# Variants of a minibinder against an Anaerococcus ABC transporter ATP-binding protein

The starting design was a 93-residue minibinder that sat strand to strand against the ATP-binding protein of an Anaerococcus ABC transporter, or possibly one domain of it.

Target sequence: MDIYEKISIVAQKPMIFRDSILANIVLFEDESEIDFEKLNDAIKRSGLSSLIDNLKEGYNTIIKDAGSNLSGGEMQRIEIARALYKDCQIILIDEATSALDLKMARDIEEIFASLDKTLISISHRRDIDYSKYYGKIIEIKDKKTEEISVNKM

Starting design: SSYTYDPKNRILIVDVTADLGEDIFVMLKDGPDDGLDETVSIVDNPKKVVITFHFKDDDGEPIIVIVIDLDQGKATITIIDDPDDFDIDDYLN

Here is the predicted structure of the unmutated complex.
């Protein structure tokens, strides 16, 4: 599907493969073609640095048994790093924080807000003040819409 | 959600099925327009995102369509009270 060449999509349920963390971020690239500066930036901006620094094998650590050694939030951050490594100008965020606790969800939203990228986000999460991170907010409630403009677009 | 890209029109279509009573936020942050690669990106990048919300478990529910113009960073909201009036082709131009 050629959509993935134009937009980075961060979905609610991460698709994490039984392979290294590195392989999950750089997907389908030859090892000789990996841009390590871009990889390290993706790791830092996705909030994975602490996880990777605490792993004996670092990002070469193999994810096994459906991610048995990783929390849902850690697996989500790997998918975020995957999207950042792809480095499209547009990121579609489709319920990416719905399974995360509030502190982690805020950390992720701050990461996205710090990027020089266009963000389109869809969420049913009600415990975040999205006006801190987005310029336009449209709420769909009871089959009606309410537009909340924070910054002029 | 399901995603369809129309490369001819450079339109991303996002189809969302929502439960009744579900509160949903759609949020937009514009990125910067500068950079050396931006000329290539403008030619090949999506120009528009069309997000359609369908509410399951209740036939005849309205469809909410949100059209995001990525060049201008603007969003337009349309509520289609009769789902039989919905035609995705109206948004592919």
């Amino acid at each position: 599907m050629d959509i993935y060449e134009k937009i980075s999509i961060v979905a609610q349920k991460p698709m994490i493969f039984r392979d290294s963390i590195l392989a999950n971020i750089v997907l389908f690239e030859d090892e000789s073609e990996i841009d390590f500066e871009k990889l390290n930036d993706a790791i830092k901006r996705s909030g994975l640095s602490s996880l990777i620094d605490n792993l004996k094998e670092g990002y070469n650590t193999i994810i096994k048994d459906a991610g048995s050694n990783l929390s849902g939030g850690e697996m989500q951050r790997i998918e975020i790093a995957r999207a950042l490594y792809k480095d499209c100008q547009i990121i579609l965020i489709d319920e990416a924080t719905s399974a995360l606790d509030l502190k982690m969800a805020r950390d992720i939203e701050e990461i996205f807000a710090s990027l020089d990228k266009t963000l389109i986000s869809i969420s049913h999460r009600r415990d975040i003040d999205y006006s801190k991170y987005y310029g336009k907010i449209i709420e769909i409630k009871d089959k009606k819409t309410e537009e909340i403009s924070v910054n002029k677009m | 959600s399901s995603y369809t890209y129309d490369p001819k029109n450079r339109i991303l279509i996002v189809d969302v099925t929502a439960d009744l009573g579900e509160d949903i936020f759609v949020m937009l942050k514009d990125g910067p327009d500068d950079g050396l690669d931006e000329t290539v990106s403008i030619v090949d990048n999506p120009k528009k995102v069309v997000i359609t919300f369908h509410f399951k478990d209740d036939d005849g529910e309205p469809i909410i369509v949100i059209v995001i113009d990525l060049d201008q960073g603007k969003a337009t909201i349309t509520i289609i009270d009769d789902p039989d009036d919905f035609d995705i082709d109206d948004y592919l131009n």

The binder's third strand, I24 to K29, formed backbone hydrogen bonds with target L119 to S123 on one side and G135 to I140 on the other. Neighboring binder strands covered hydrophobic target residues, including I120, I122 and I138. All structures and binding effects described here came from a prediction model and are presumably reasonable estimates, but none was measured. Each variant was made from, and compared with, the best design so far, called the incumbent.

## V26K and P62Y

V26, in strand 3, paired with the backbone of target I138, and P62, in strand 6, grazed target K143. The variant was predicted to bind much more weakly. It could not be placed reliably on the target, possibly because lysine brought a charge into hydrophobic surroundings, although the edits were not separated here.

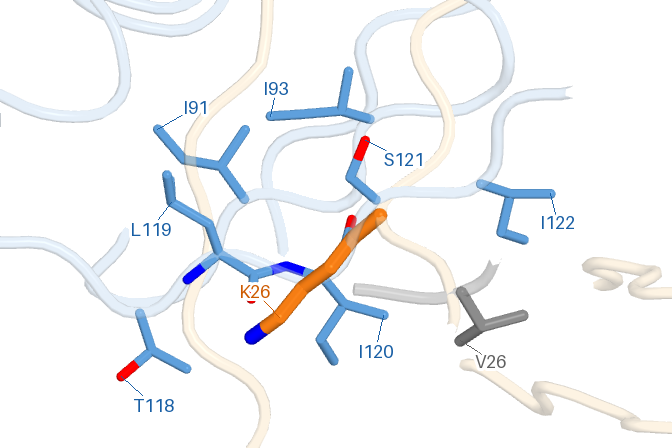
V26K laid onto the incumbent's pose, with the old side chain gray, the new one orange and target residues, including I120 and I122, blue. Each close-up shows one of several predicted models, with close polar atoms joined by dashes; the discussion ignores those that don't recur across predictions.

## D57N

D57, in strand 5, had no lasting contact with the target. The predicted effect was large and positive, and the variant became the incumbent. N57 hydrogen-bonded to target Q89 and the pose shifted, bringing binder L36 against target Q89 and I90. The neutral amide may have favored this new seating.

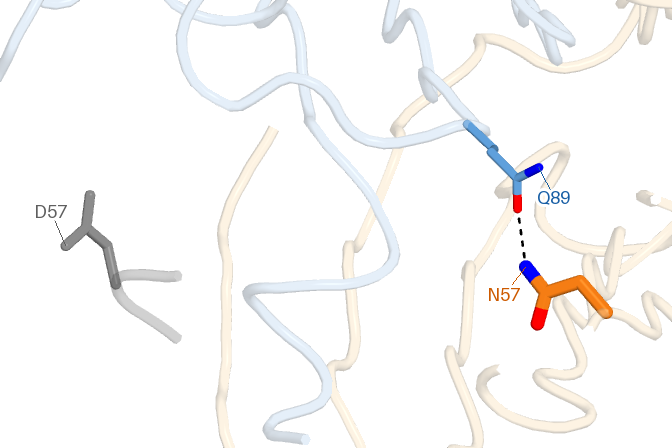
D57N beside target Q89, with the old binder laid onto the new pose.

## R10G and I24V

R10, in strand 2, brushed target I3, while I24 shared a backbone hydrogen bond with target I140. Predicted binding was essentially unchanged, and the incumbent stayed. G10 remained peripheral, and V24 kept the bond while settling against target I122 and I140. Either β-branched residue seemed to suit position 24.

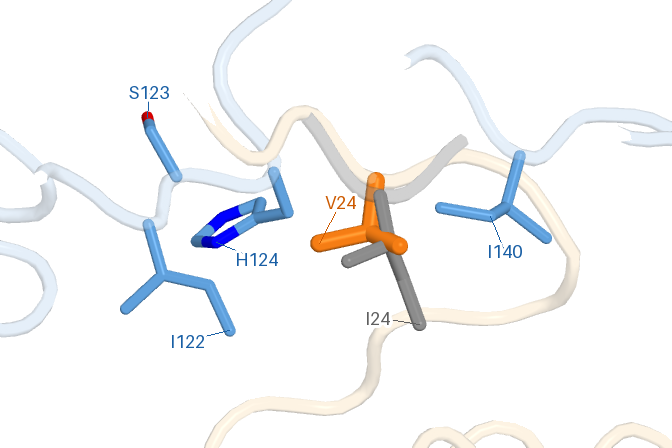
I24V with target I122, H124 and I140.

## E22K

Loop residue E22 made only glancing contact with target H124, R126 and I140. The charge reversal was computed to be neutral and was not kept. K22 just reached target H124, suggesting that charge mattered little here.

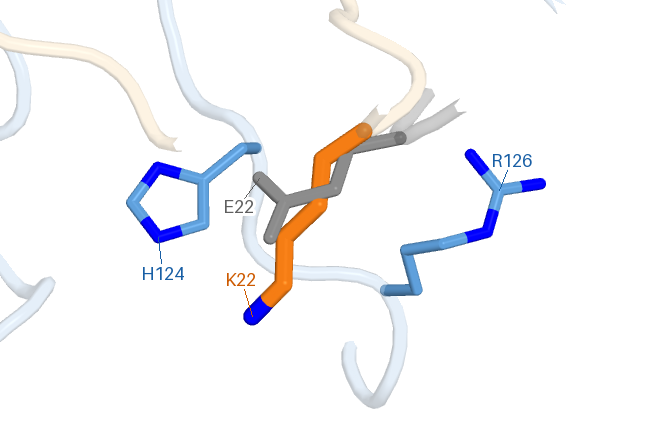
E22K with target H124 and R126.

## L12A

L12, in strand 2, rested against target Y4. The variant was predicted to bind about as tightly as the incumbent, which stood. A12 made no stable contact, while binder D23 gained a salt bridge to target R126. The leucine contact was probably either minor or compensated.

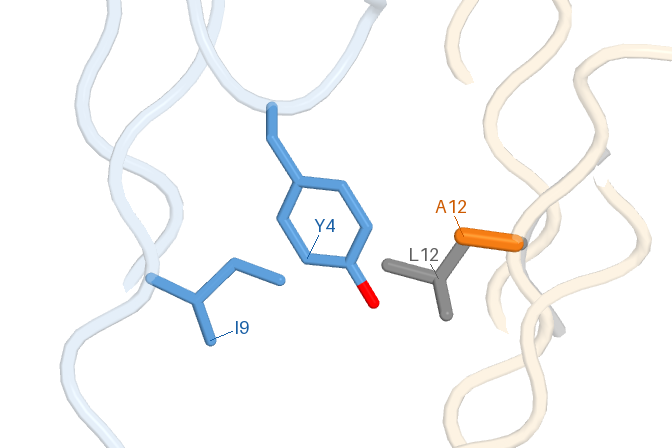
L12A with target Y4 and I9.

## D81E

Loop residue D81 lay against target I3 and K6 and formed a salt bridge with the lysine. The edit was computed to be strongly unfavorable. E81 still met I3 but lost K6, and binder L36, I42 and F55 also lost contacts. The extra methylene probably misplaced the carboxylate, and new salt bridges elsewhere did not compensate.

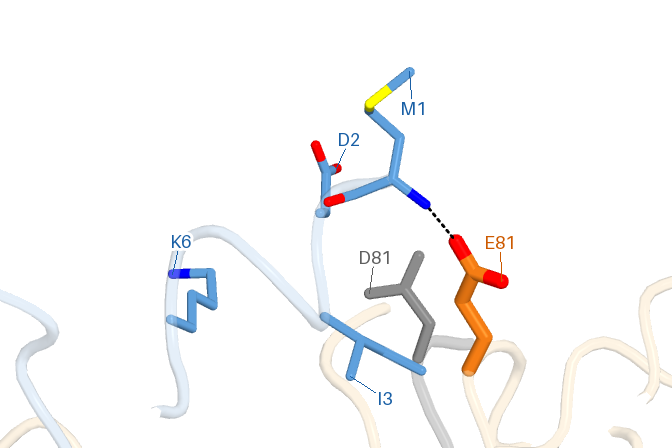
D81E with target M1, D2, I3 and K6.

## P62L and L70E

P62 now skimmed target I7 and I90, and loop residue L70 leaned on target K143. This variant was predicted to bind more tightly and became the incumbent. L62 contacted target K6 and I7, while E70 met target I140 and K143 and hydrogen-bonded to the latter's backbone. Better hydrophobic coverage, the new bond or both could have contributed.

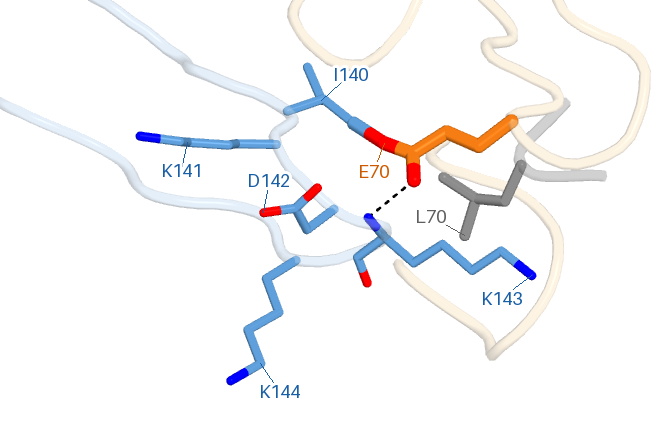
L70E with target I140 to K144.

## L20I and E61D

Loop residue L20 touched target H124, and the backbone of E61, in strand 6, hydrogen-bonded to target K6. The predicted effect was negligible, so neither edit was kept. I20 lost the histidine contact at no apparent cost. D61 preserved the bond, as expected for a main-chain interaction.

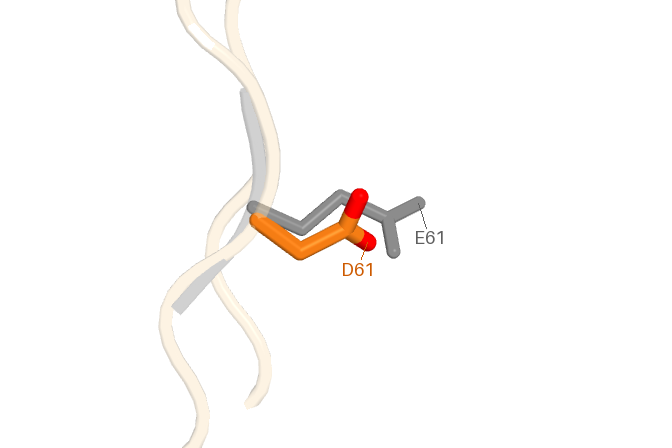
E61D, with no target residue near enough to be drawn.

## L20N, I24V and E70L

L20 lay against target H124, I24 against target I122 and H124, and E70 against target I140 and K143. The combination was computed to be favorable and became the incumbent, restoring L70.

N20 only grazed target H124, V24 added side-chain contact with target I140, and L70 kept only target K143. Nearby, binder G21 gained a backbone hydrogen bond to target H124. Binder D23 bonded to the backbone of target D142 and left the like charge of target E139. A better-seated loop may explain the gain, but no single edit could be credited.

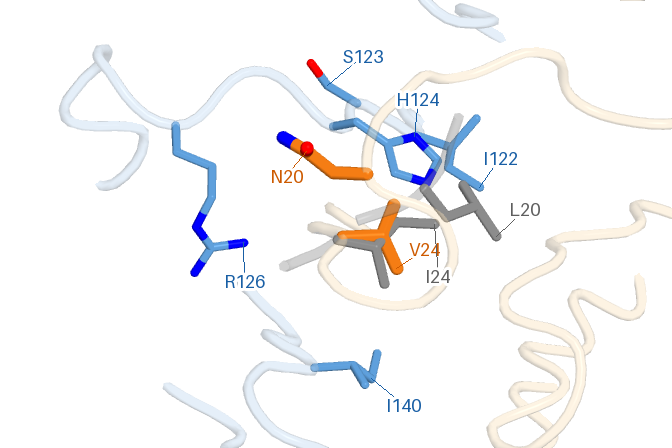
I24V and L20N with target I122, H124, R126 and I140.

## I11Y

I11, in strand 2, made slight contact with target I3. The variant was predicted to bind more weakly. Y11 was equally marginal, and binder D71 gained a salt bridge to target K143, so the contacts did not explain the decline.

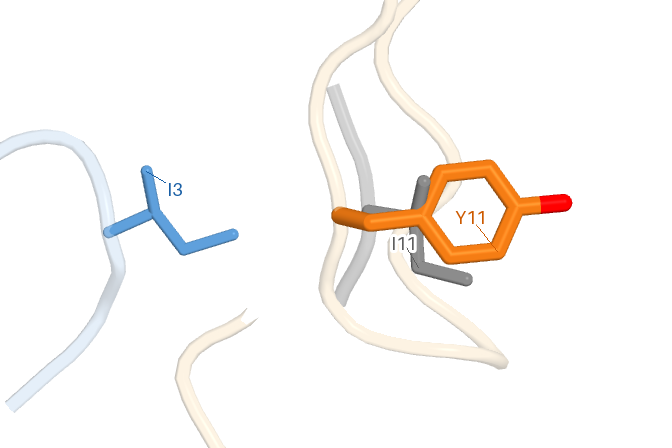
I11Y with target I3.

## Y3V and G21Q

Y3, in strand 1, rested on target I9 and hydrogen-bonded to target D94, while the backbone of G21 bonded to target H124. The predicted effect was negative. V3 merely brushed target Y4, and Q21 touched H124 without the bond. Losing either tyrosine's reach or glycine's backbone freedom could have been responsible.

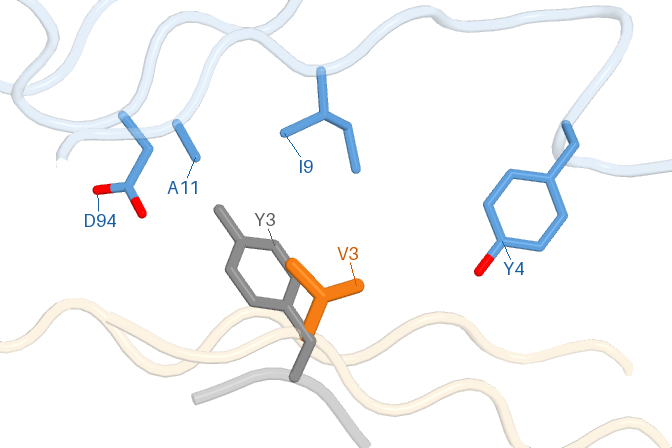
Y3V with target Y4, I9, A11 and D94.

## F55I and D81L

F55, in strand 5, covered target I90, T118 and I120, and D81 held its salt bridge to target K6. Much weaker binding was predicted. I55 retained only I90, while L81 lay against target I3 and K6 with no polar link. Both losses plausibly contributed.

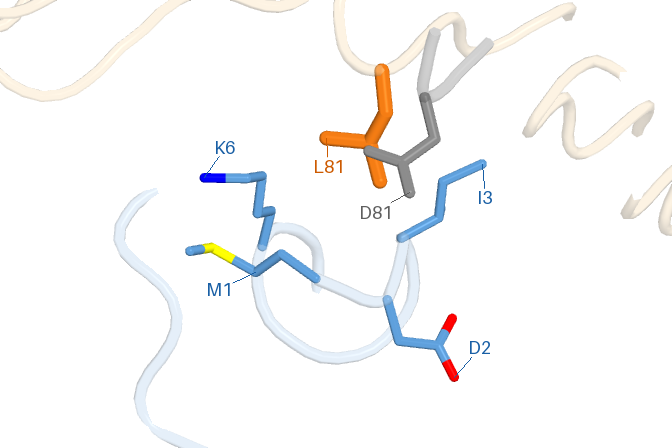
D81L with target M1, D2, I3 and K6.

## V26L and I42M

V26 nestled against target I122, and I42, in strand 4, met target I138 and E147. The pair was computed to be highly unfavorable. L26 kept its backbone bond but traded side-chain contact with I122 for I138, which M42 scarcely reached. Binder G21 and D23 also lost their hydrogen bonds. The longer side chains may have fitted this strand interface less well than the β-branched originals.

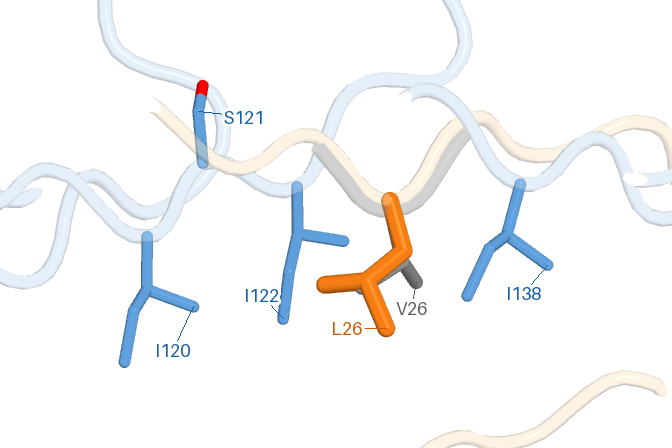
V26L with target I120, I122 and I138.

## E22H and V24A

E22 lay at the fringe of target I140 and K143, whereas V24 contacted target I122, H124 and I140. The predicted effect was negative. H22 only skimmed H124, and A24 kept its backbone bond and H124 but lost side-chain contact with both isoleucines. Alanine was probably too small, though a cost from H22 could not be excluded.

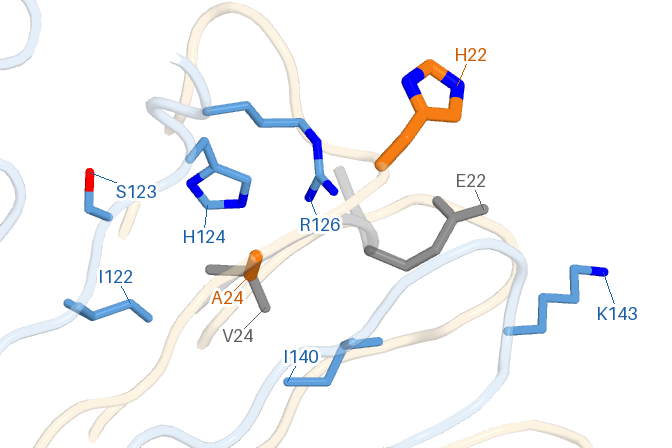
V24A and E22H with target I122, H124, I140 and K143.

## V24Y and F25I

V24 sat among target I122, H124 and I140, and the ring of F25 met target R126, Y130, I137 and E139. The variant was predicted to bind more weakly. Both backbone bonds survived, but the side chain of Y24 kept only I122, and that of I25 only Y130. The strand appeared to prefer a compact residue followed by an aromatic one.

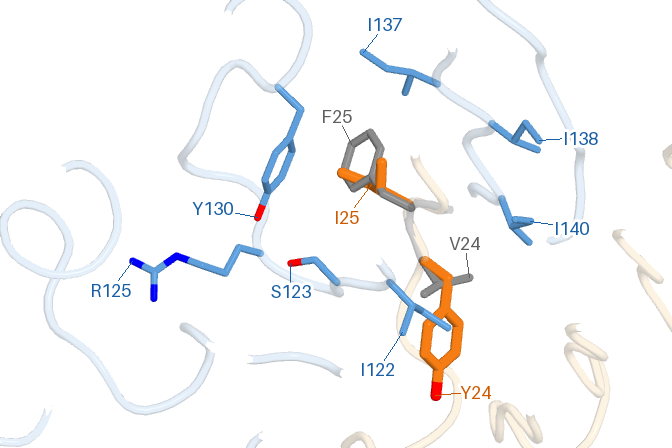
F25I and V24Y with target I122, Y130, I137 and I140.

## V26K

V26, which touched target I122 and paired with target I138, was here edited alone. The predicted effect was large and negative, and again no reliable placement emerged. Lysine was thus sufficient without P62Y, probably because a long, charged side chain is costly to bury among isoleucines.

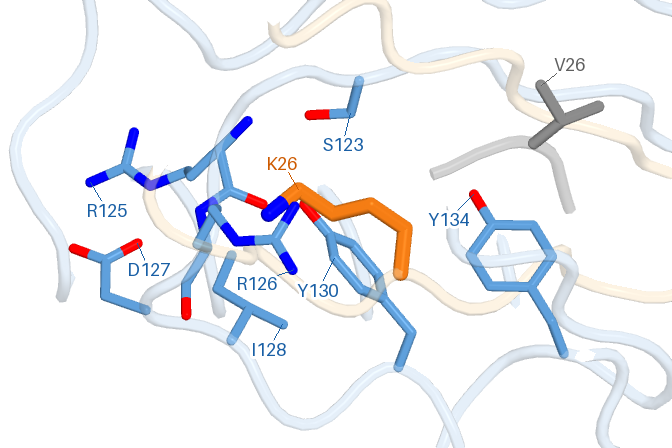
V26K laid onto the incumbent's pose, with target S123, R126, Y130 and Y134.

## F55L, N57D and D81P

F55 covered target I90, T118 and I120, N57 bonded to target Q89, and D81 paired with target K6. Together the edits were computed to be neutral, and the incumbent remained.

L55 kept I90 and I120, D57 hardly reached Q89, and P81 touched target I3 while bonding to K6 through its backbone. That bond may have substituted for the salt bridge. The contacts did not explain why reversing D57N was tolerated in this combination.

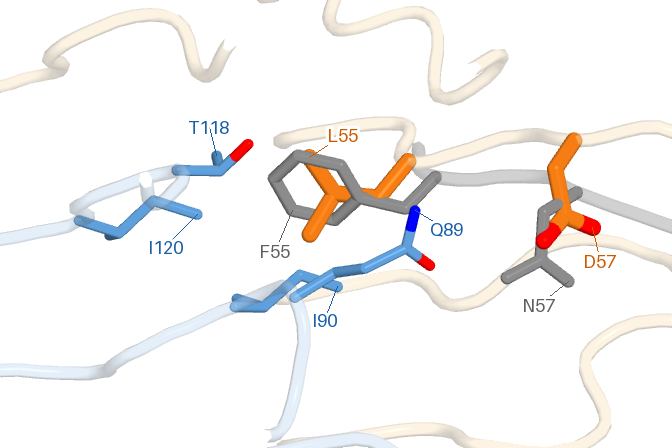
F55L and N57D with target Q89, I90, T118 and I120.

## The design carrying L20N, I24V, D57N and P62L

Best design overall: SSYTYDPKNRILIVDVTADNGEDVFVMLKDGPDDGLDETVSIVDNPKKVVITFHFKNDDGELIIVIVIDLDQGKATITIIDDPDDFDIDDYLN

This design had a confidently modelled interface and was predicted to bind much more tightly than the start.

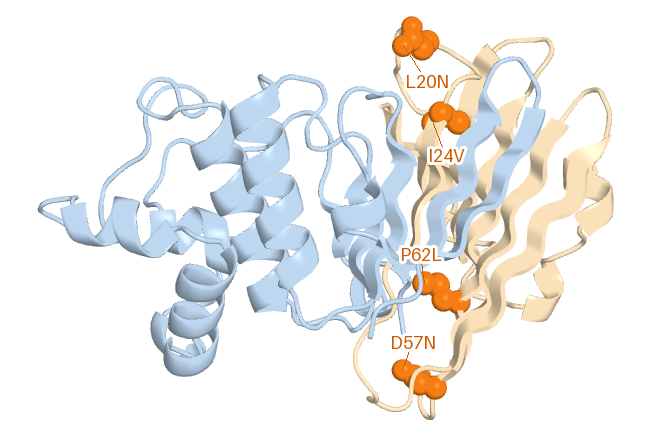
The final complex, with the target pale blue, the binder pale orange and side chains that differ from the start as orange spheres.

The predictions favored a binder whose residues 24 to 29 paired with target strands on both sides. That strand did best with valine or isoleucine at 24, phenylalanine at 25 and valine at 26. Around it, they favored phenylalanine or perhaps leucine at 55 to cover target I90 and I120, and a polar link from 81 to target K6. Asparagine at 57, facing target Q89, gave a large predicted gain but was dispensable in one later combination. Support for binder Y3, N20, G21 and L62 came only from combined edits, while positions 12 and 61 appeared tolerant.

The predictions argued most clearly against lysine at 26 and glutamate at 81, and less strongly against tyrosine at 11. They also disfavored combinations with alanine or tyrosine at 24, leucine at 26, or leucine at 81, so even chemically conservative edits needed the shape and reach to suit their site.